Student: Which surface does this nanobody cover? Its target is calpastatin from an unclassified Rhodococcus.

Target sequence: MEYDLQRFVDAQDPVWDTVRAELKTGRKSTHWMWFVFPQLAGLGRSVTAQHFGIADRVEAQMYLSHEVLGPRLRKAAAMVAKIADGTAADIFGYPDDLKLQSSMTLFAEVDPGIPVFGEVLQKYYDGKPDERTIDLLDD

Starting nanobody: QLQLVESGGGLVQAGGSLRLSCTASGSAIIMGWFRQGPGKEREFVAVIFIFVGVTYYVDSVKGRFTISRDNAKNTLYLQMNSLKSEDTAVYYCAALRNDSTDEFDYWGKGTRVTVSS

Co-folded model of the target and the binder:
């Protein structure tokens, strides 16, 4: 139909081990933020941000329910929550630290029953959600 | 400053093939191809994430166009097969070196592709 979740699987599959290794060390050093911690499409303007943007609440729900993407997102978020030292900016760099906040806000809003997204927000952002994401979801 | 130089454009009959090249003077995080047809705005065609190799395309070229890179030559390619008259455009190579921006930062001058029926 209008959603193509396979684009995320295709982007993640060749680099998933690299993503896990970088998160384990607590420092992102290669470029995968757009498709590992996706945010709403309305937040980014670039072709890349639009291609990997989540269109709406329905696509976010489908992402979480996806047999590959859901478990991967929860795993990645859990690894981020367990990093011992550093701010989000230390770990991800600017502006990927802002993308993390947007992504965790999106998925926490879509499924409040999955606690890890809120745990990342609590640890790195004092529990503050990304207000732009909240505003776009209420539209 | 990063310089991007396209080559390989030309006149080709519909159904034919053409390969575009773009030589970069330095490294980039993401490279891509855009095109601008007569009287149209510039549109996205294909992108490659240089270090991880992830690619994606506009729907109208999927299955017909392939983006690739030769790391040793620092050269980006666009293989265009099954060309249609609608593919007639100036094709631009573009690069992003710093992902703190929303836009591709560097652009080539373009290479013209004309597909005749």
């Amino acid at each position: 139909m209008e959603y193509d979740l396979q684009r995320f699987v295709d982007a993640q599959d060749p680099v998933w081990d690299t993503v896990r290794a970088e998160l384990k060390t607590g420092r992102k050093s290669t470029h995968w933020m757009w498709f590992v911690f996706p945010q709403l499409a309305g937040l980014g303007r670039s072709v890349t941000a639009q291609h990997f943007g989540i269109a709406d609440r329905v696509e976010a729900q489908m992402y979480l329910s996806h047999e590959v993407l859901g478990p991967r997102l929860r795993k990645a978020a859990a690894m981020v929550a367990k990093i011992a030292d550093g701010t989000a900016a230390d770990i991800f760099g600017y502006p990927d630290d802002l993308k993390l906040q947007s992504s965790m806000t999106l998925f926490a809003e879509v499924d409040p029953g999955i606690p890890v997204f809120g745990e990342v927000l609590q640890k790195y952002y004092d529990g503050k959600p990304d207000e732009r994401t909240i505003d776009l979801l209420d539209d | 400053q990063l310089q991007l130089v396209e080559s390989g454009g030309g006149l080709v009959q519909a159904g034919g093939s053409l390969r575009l090249s773009c030589t970069a003077s330095g490294s980039a995080i993401i490279m891509g191809w855009f095109r601008q047809g007569p009287g149209k705005e510039r549109e996205f065609v294909a992108v490659i994430f240089i270090f991880v190799g992830v690619t994606y395309y506009v729907d109208s070229v999927k299955g017909r166009f392939t983006i690739s890179r030769d790391n040793a030559k620092n050269t980006l390619y666009l293989q265009m097969n099954s060309l249609k008259s609608e593919d007639t455009a100036v094709y631009y190579c573009a690069a992003l070196r710093n992902d703190s921006t929303d836009e591709f930062d560097y652009w080539g001058k373009g290479t013209r592709v004309t597909v005749s029926s």

Tutor: It covers a patch of helices and loops that includes the target's His31, Trp34, Phe35 and much of the stretch from Ser46 to Phe52. Numbering runs sequentially along each chain, without an antibody scheme. Every structure and outcome here comes from a computed prediction of the interface, not a measurement. Each candidate is compared with the incumbent, the best design so far.

Student: If the nanobody acquires Asp102→Glu, which way would binding move? Asp102's backbone hydrogen-bonds to target Ser46.

Tutor: Upward, the prediction says, so this becomes the incumbent. Glu102 forms a salt bridge with target Lys99, probably because its extra methylene helps the carboxylate reach the positive charge.

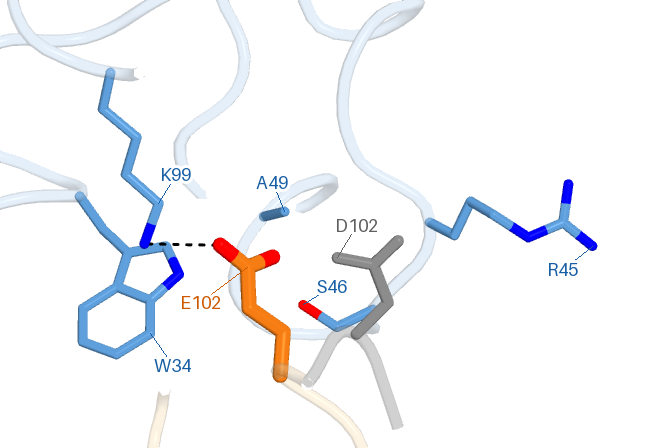
Asp102→Glu, with the old side chain gray, the new one orange, and target residues including Ser46 and Lys99 blue. Here and below, any dashes link polar atoms that lie close in one sampled model; only those that persist from model to model count as bonds in the text.

Student: What does Tyr56→Asn do to affinity? The tyrosine hydrogen-bonds to the side chain and backbone of target Thr48, and rests against Thr48, His51 and Phe52.

Tutor: It sharply reduces predicted affinity, and no reliable pose emerges. Asparagine can hydrogen-bond too, but is probably too small and polar to replace the ring's packing.

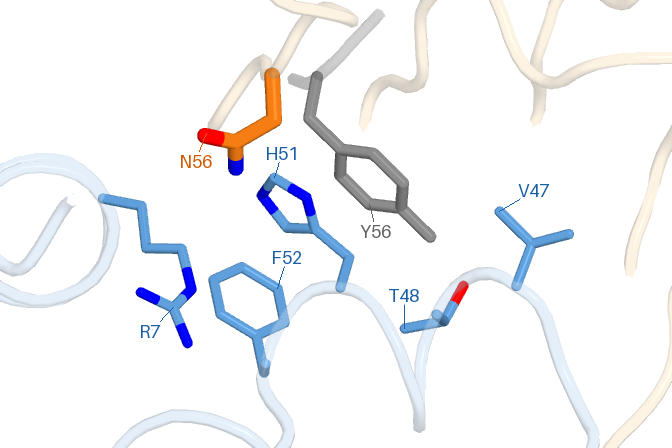
Tyr56→Asn beside target Val47, Thr48, His51 and Phe52.

Student: Assuming Phe49→Trp/Val54→Ile were built, would it beat the incumbent? Phe49 touches target Trp34, Phe35, Thr48 and Phe52, while Val54 meets target Ala11.

Tutor: No, it is expected to fall short. Its placement is uncertain. Both side chains grow, so crowding is plausible, but neither edit can be singled out.

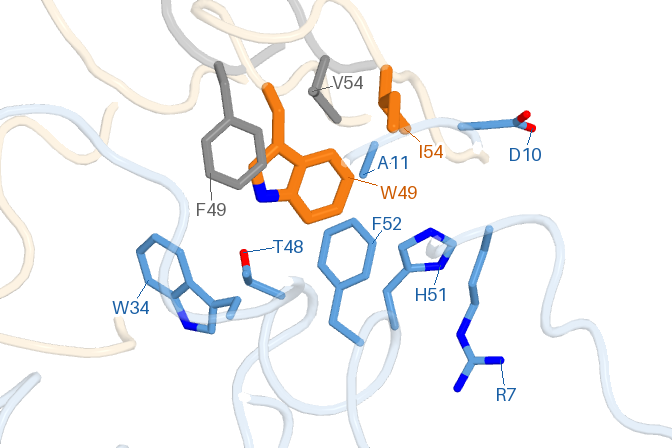
Phe49→Trp/Val54→Ile with target Ala11, Trp34, Thr48 and Phe52.

Student: Would Ile30→Met/Asp99→Leu outcompete the incumbent? Ile30 lies against target Trp34, and Asp99 hydrogen-bonds to target His31 near the target's similarly charged Asp96.

Tutor: No, it is predicted to lose heavily, with no dependable pose. Leucine removes a possible repulsion but cannot make the side-chain hydrogen bond. That may be a poor trade, though the flexible methionine could also be responsible.

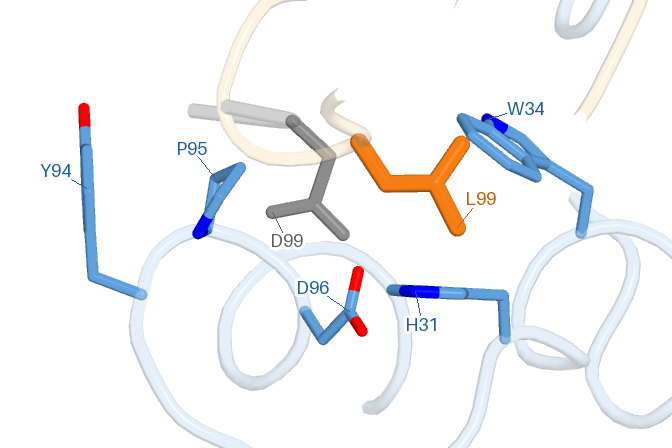
Asp99→Leu near target His31, Trp34 and Asp96.

Student: Is binding enhanced by Phe49→Tyr, at the ring nestled among target Trp34, Phe35, Thr48 and Phe52?

Tutor: No, modelled binding is greatly diminished, and the complex is poorly defined. Only a hydroxyl is added, suggesting that this largely aromatic pocket resists extra length or a buried polar group.

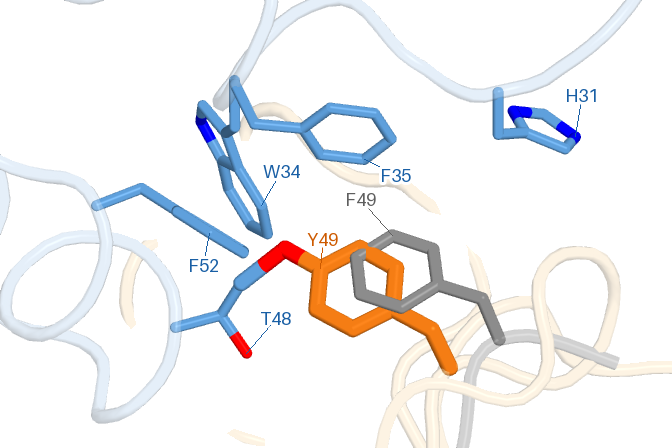
Phe49→Tyr among target Trp34, Phe35, Thr48 and Phe52.

Student: Ile50 has no consistent contact with the target. Where would Ile50→Trp move binding?

Tutor: Probably nowhere; the prediction stays about flat, and the incumbent keeps Ile50. Tryptophan finds no lasting contact either, so its bulk presumably lies outside the interface.

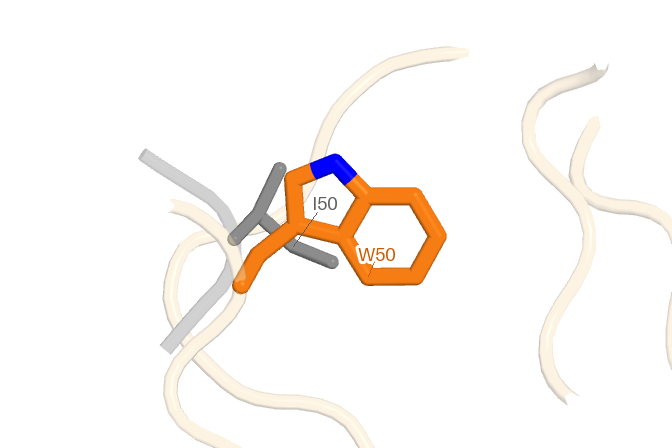
Ile50→Trp, with no target residue close enough to draw.

Student: What does Tyr56→Phe do to affinity? Tyr56 has those hydrogen bonds to target Thr48, plus its packing against Thr48, His51 and Phe52.

Tutor: It raises predicted affinity, and Phe56 is carried forward. The hydrogen bonds go, but the ring keeps its neighbours and adds target Val47. Perhaps those bonds do not repay the cost of stripping water from the hydroxyl.

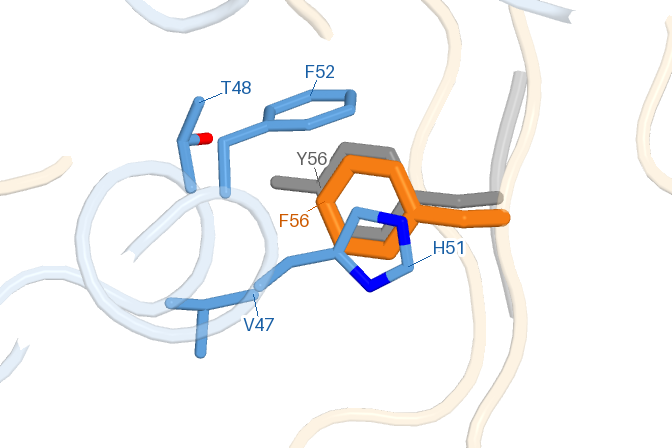
Tyr56→Phe against target Val47, Thr48, His51 and Phe52.

Student: Would a Phe51→Leu/Phe56→Ser/Asp99→His candidate beat that incumbent? Phe51 has no regular partner, Phe56 touches target Val47, Thr48, His51 and Phe52, and Asp99 engages target His31 and Trp34.

Tutor: No, it is expected to fall far short, and cannot be placed with confidence. Losing the ring at 56 is a likely contributor, given the asparagine result, but the other edits may matter too.

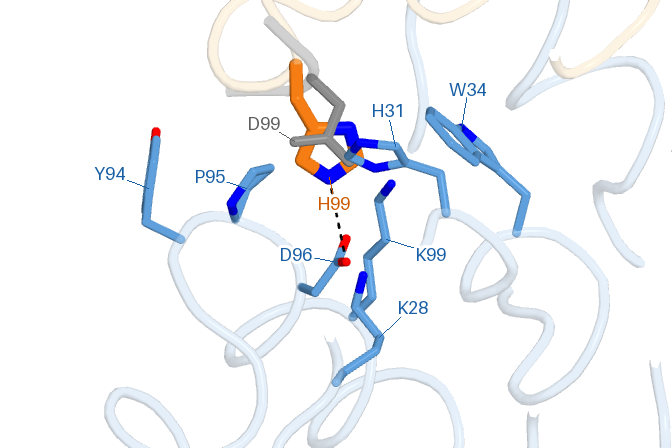
Asp99→His with target His31, Trp34 and Asp96.

Student: Would Val52→Ile/Ser100→Arg outcompete the incumbent? Val52 contacts target Val15, while Ser100 only grazes target Tyr94 and Pro95.

Tutor: Yes, by the prediction it would, and both edits are kept. Ile52 retains target Val15 and reaches Phe35, while Arg100 still only grazes its neighbours. Elsewhere, Asp99 gains packing against target His31, and Glu102 a hydrogen bond to target Ser46. Fuller hydrophobic contact at 52 is a plausible reason, though that edit is not isolated.

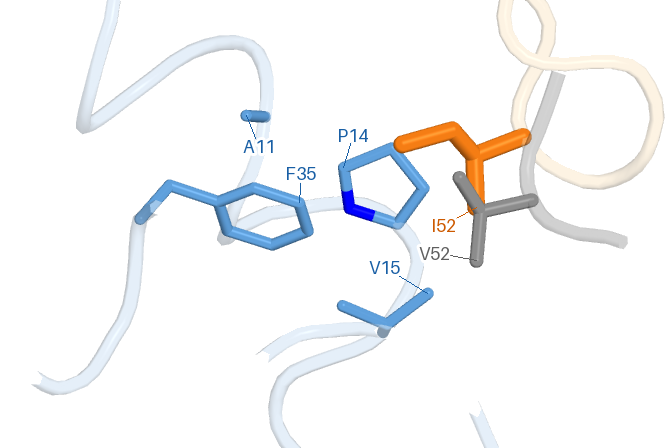
Val52→Ile near target Ala11, Pro14, Val15 and Phe35.

Student: Is binding enhanced by Phe56→His/Leu96→Gly/Asp99→Asn? Phe56 now touches target Val47 and His51, and Leu96 meets target Trp34. Asp99 engages target His31 and Trp34 and forms a salt bridge with Lys28.

Tutor: No, computed binding is much diminished, leaving no trustworthy pose. A more polar ring, a deleted side chain and a lost charge could each contribute.

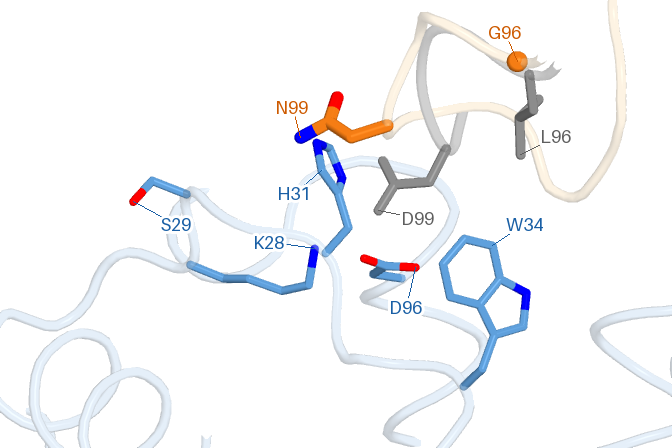
Leu96→Gly/Asp99→Asn laid onto the incumbent's pose, near target Lys28, His31 and Trp34.

Student: Which way would Phe49→Trp/Ile52→Met/Glu102→Tyr move binding? Phe49 contacts target Trp34, Thr48 and Phe52, Ile52 meets target Val15 and Phe35, and Glu102 bonds with target Ser46 and Lys99.

Tutor: Steeply downward, as modelled, with no clear binding geometry. Tyrosine cannot keep the salt bridge, and tryptophan may crowd the pocket, but the edits' effects cannot be separated.

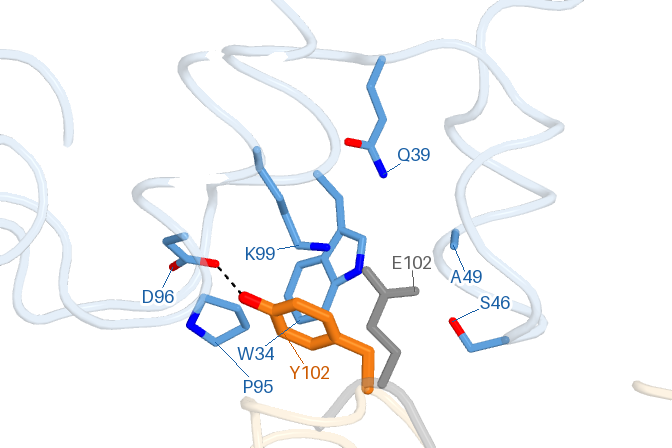
Glu102→Tyr beside target Trp34, Ser46 and Lys99.

Student: What does Phe56→Tyr/Arg100→Lys do to affinity? Phe56 rests on target Val47 and His51, and Arg100 brushes target Tyr94 and Pro95.

Tutor: It reduces predicted affinity. Tyr56 regains its hydrogen bonds to target Thr48 but loses Val47, while Lys100 remains peripheral. That fits the earlier preference for a ring without the hydroxyl.

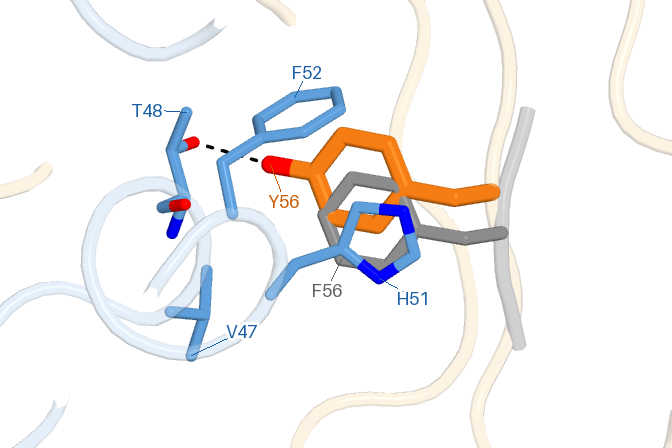
Phe56→Tyr with target Val47, Thr48, His51 and Phe52.

Student: If built, would Phe49→Tyr/Phe56→Ile beat the incumbent? Phe49 sits against target Trp34, Thr48 and Phe52, and Phe56 against target Val47 and His51.

Tutor: No, it is predicted to trail badly. Tyr49 hydrogen-bonds to target Thr48 but leaves Trp34, and both Ile56 and the binder's Phe34 lose target Val47. New contacts with target Ala11, Ser46 and Tyr94 apparently cannot offset the lost packing.

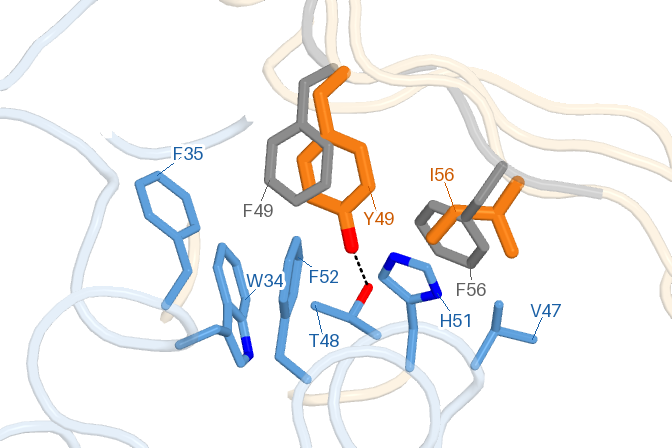
Phe49→Tyr/Phe56→Ile among target Trp34, Val47, Thr48, His51 and Phe52.

Student: Would Ile30→Trp outcompete the incumbent? The isoleucine leans on target Trp34.

Tutor: No, it is expected to lose by a wide margin. There is no convincing pose to inspect, but the bulky indole may not fit beside the target's own tryptophan.

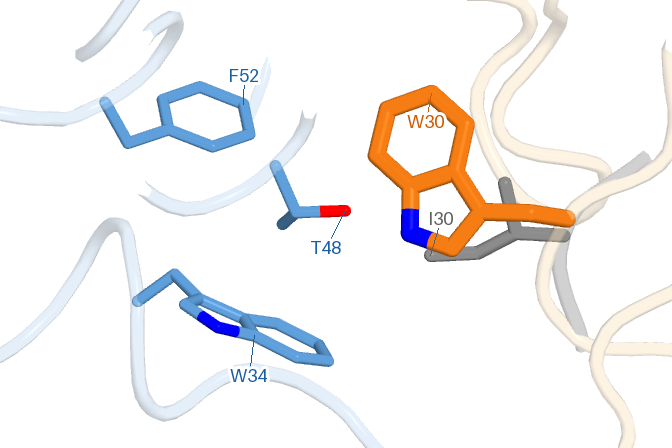
Ile30→Trp near target Trp34, Thr48 and Phe52.

Student: Is binding enhanced by Phe56→Tyr/Arg97→Gln/Glu102→Asp? Phe56 touches target Val47 and His51, Arg97 has no stable partner, and Glu102 bonds with target Ser46 and Lys99.

Tutor: No, it is strongly diminished in the prediction. Yet Tyr56 keeps its packing and hydrogen-bonds to target Thr48, Gln97 stays unengaged, and Ile52 gains target Ala11. Asp102 retains the salt bridge, with a backbone hydrogen bond to target Ser46. These contacts do not explain so large a drop.

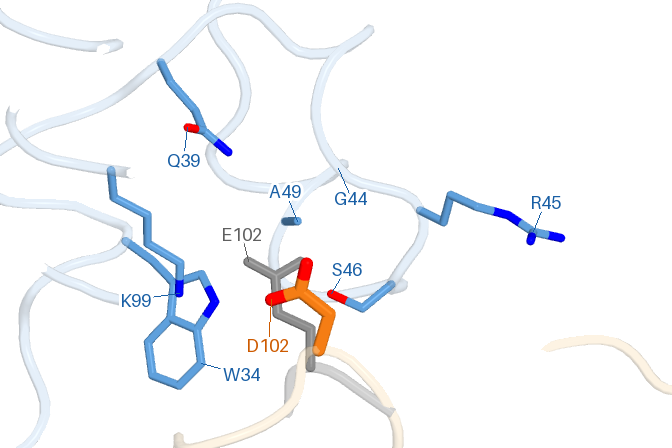
Glu102→Asp beside target Trp34, Ser46 and Lys99.

Student: Where would binding go with Ile29→Leu/Phe56→Tyr/Glu102→Asn? Ile29 touches target His31, Phe56 covers target Val47 and His51, and Glu102 holds target Ser46 and Lys99.

Tutor: Far downward, by computation, and the pose is unresolved. Neutral asparagine cannot form the salt bridge, which may compound the cost of tyrosine at 56. Leucine's share is unknown.

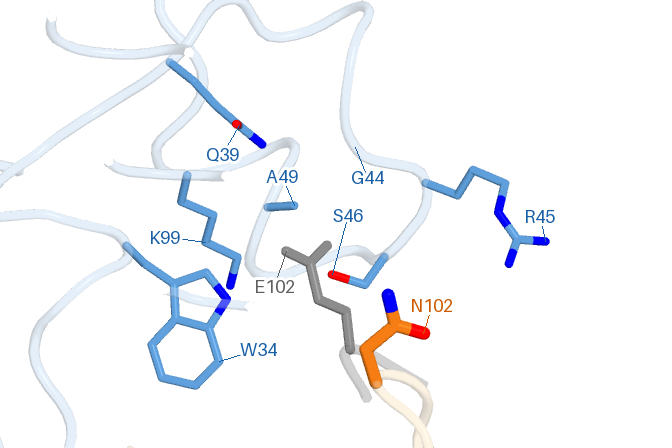
Glu102→Asn laid onto the incumbent's pose, near target Ser46 and Lys99.

Student: What does just Phe56→Tyr/Glu102→Asp do to affinity, starting from those same contacts?

Tutor: It reduces predicted affinity severely. Tyr56 hydrogen-bonds to target Thr48 but loses Val47. Asp102 keeps the salt bridge and hydrogen-bonds to target Trp34, while merely touching Ser46. Since Phe56→Tyr/Arg100→Lys costs less, the shorter acid probably adds a penalty, perhaps through poorer geometry.

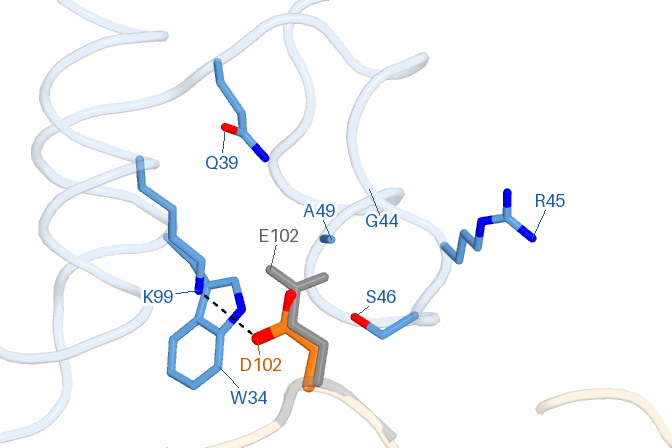
Glu102→Asp with target Trp34, Ser46 and Lys99.

Student: Assuming Ile29→Leu/Phe49→Leu/Arg100→Ser were built, would it beat the incumbent? Ile29 meets target His31, Phe49 contacts target Trp34, Thr48 and Phe52, and Arg100 skims target Tyr94 and Pro95.

Tutor: Yes, it is predicted to, and it becomes the incumbent. Leu29 keeps target His31, Leu49 retains only target Phe52, and Ser100 skims target Pro95. Asp99 loses its salt bridge to target Lys28, but the binder's previously unengaged Phe51 now lies against target His31, Trp34 and Phe35. The smaller residue at 49 may make room for that ring, though no candidate isolates it.

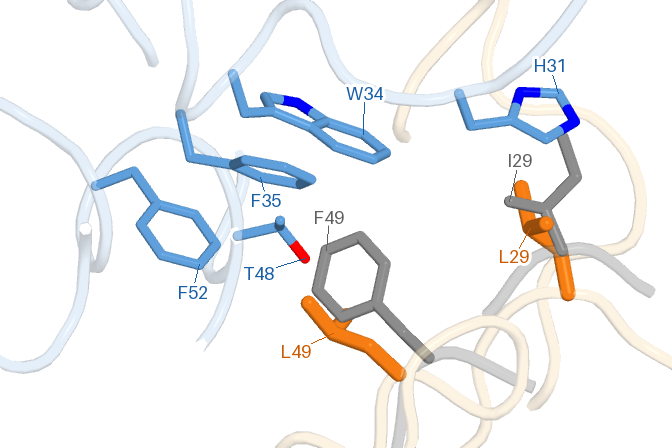
Ile29→Leu/Phe49→Leu among target His31, Trp34, Phe35 and Phe52.

Student: Which design ranks highest overall?

Tutor: That one, with predicted binding far better than the start's. It carries Ile29→Leu/Phe49→Leu/Val52→Ile/Tyr56→Phe/Asp102→Glu, and position 100 is serine again.

Final nanobody: QLQLVESGGGLVQAGGSLRLSCTASGSALIMGWFRQGPGKEREFVAVILIFIGVTFYVDSVKGRFTISRDNAKNTLYLQMNSLKSEDTAVYYCAALRNDSTEEFDYWGKGTRVTVSS

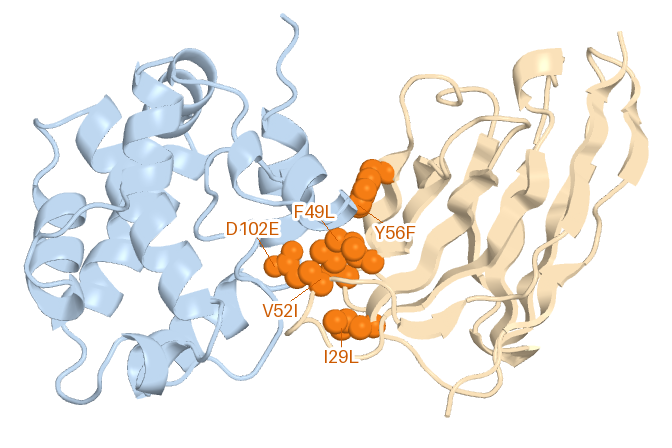
The whole final complex, with the target pale blue, the binder pale orange, and side chains that differ from the start as orange spheres.

Student: So what does this target want from a binder?

Tutor: The predictions favor closely fitted hydrophobic side chains supported by two acids. On the binder, Phe56 covers target Val47 and His51, with Phe34, Phe44 and Phe104 also gathered around that valine. Leu29, Ile30 and Phe51 together cover target His31, Trp34 and Phe35, and Leu49 meets target Phe52. Ile52 and Val54 rest on target Ala11, with Ile52 also reaching Phe35. Glu102 pairs with target Lys99 and hydrogen-bonds to Trp34 and Ser46, while the binder's Asp99 hydrogen-bonds to target His31.

The clearest preferences are phenylalanine at 56 and glutamate at 102, since single edits support both. The choices at 29, 52 and 99, and leucine at 49, rest on combined edits. The predictions disfavor tryptophan at 30, tyrosine and probably tryptophan at 49, smaller or more polar residues at 56, and shortening or probably neutralizing the acid at 102. On this surface, they tend to favor keeping good packing over adding a hydrogen bond to target Thr48.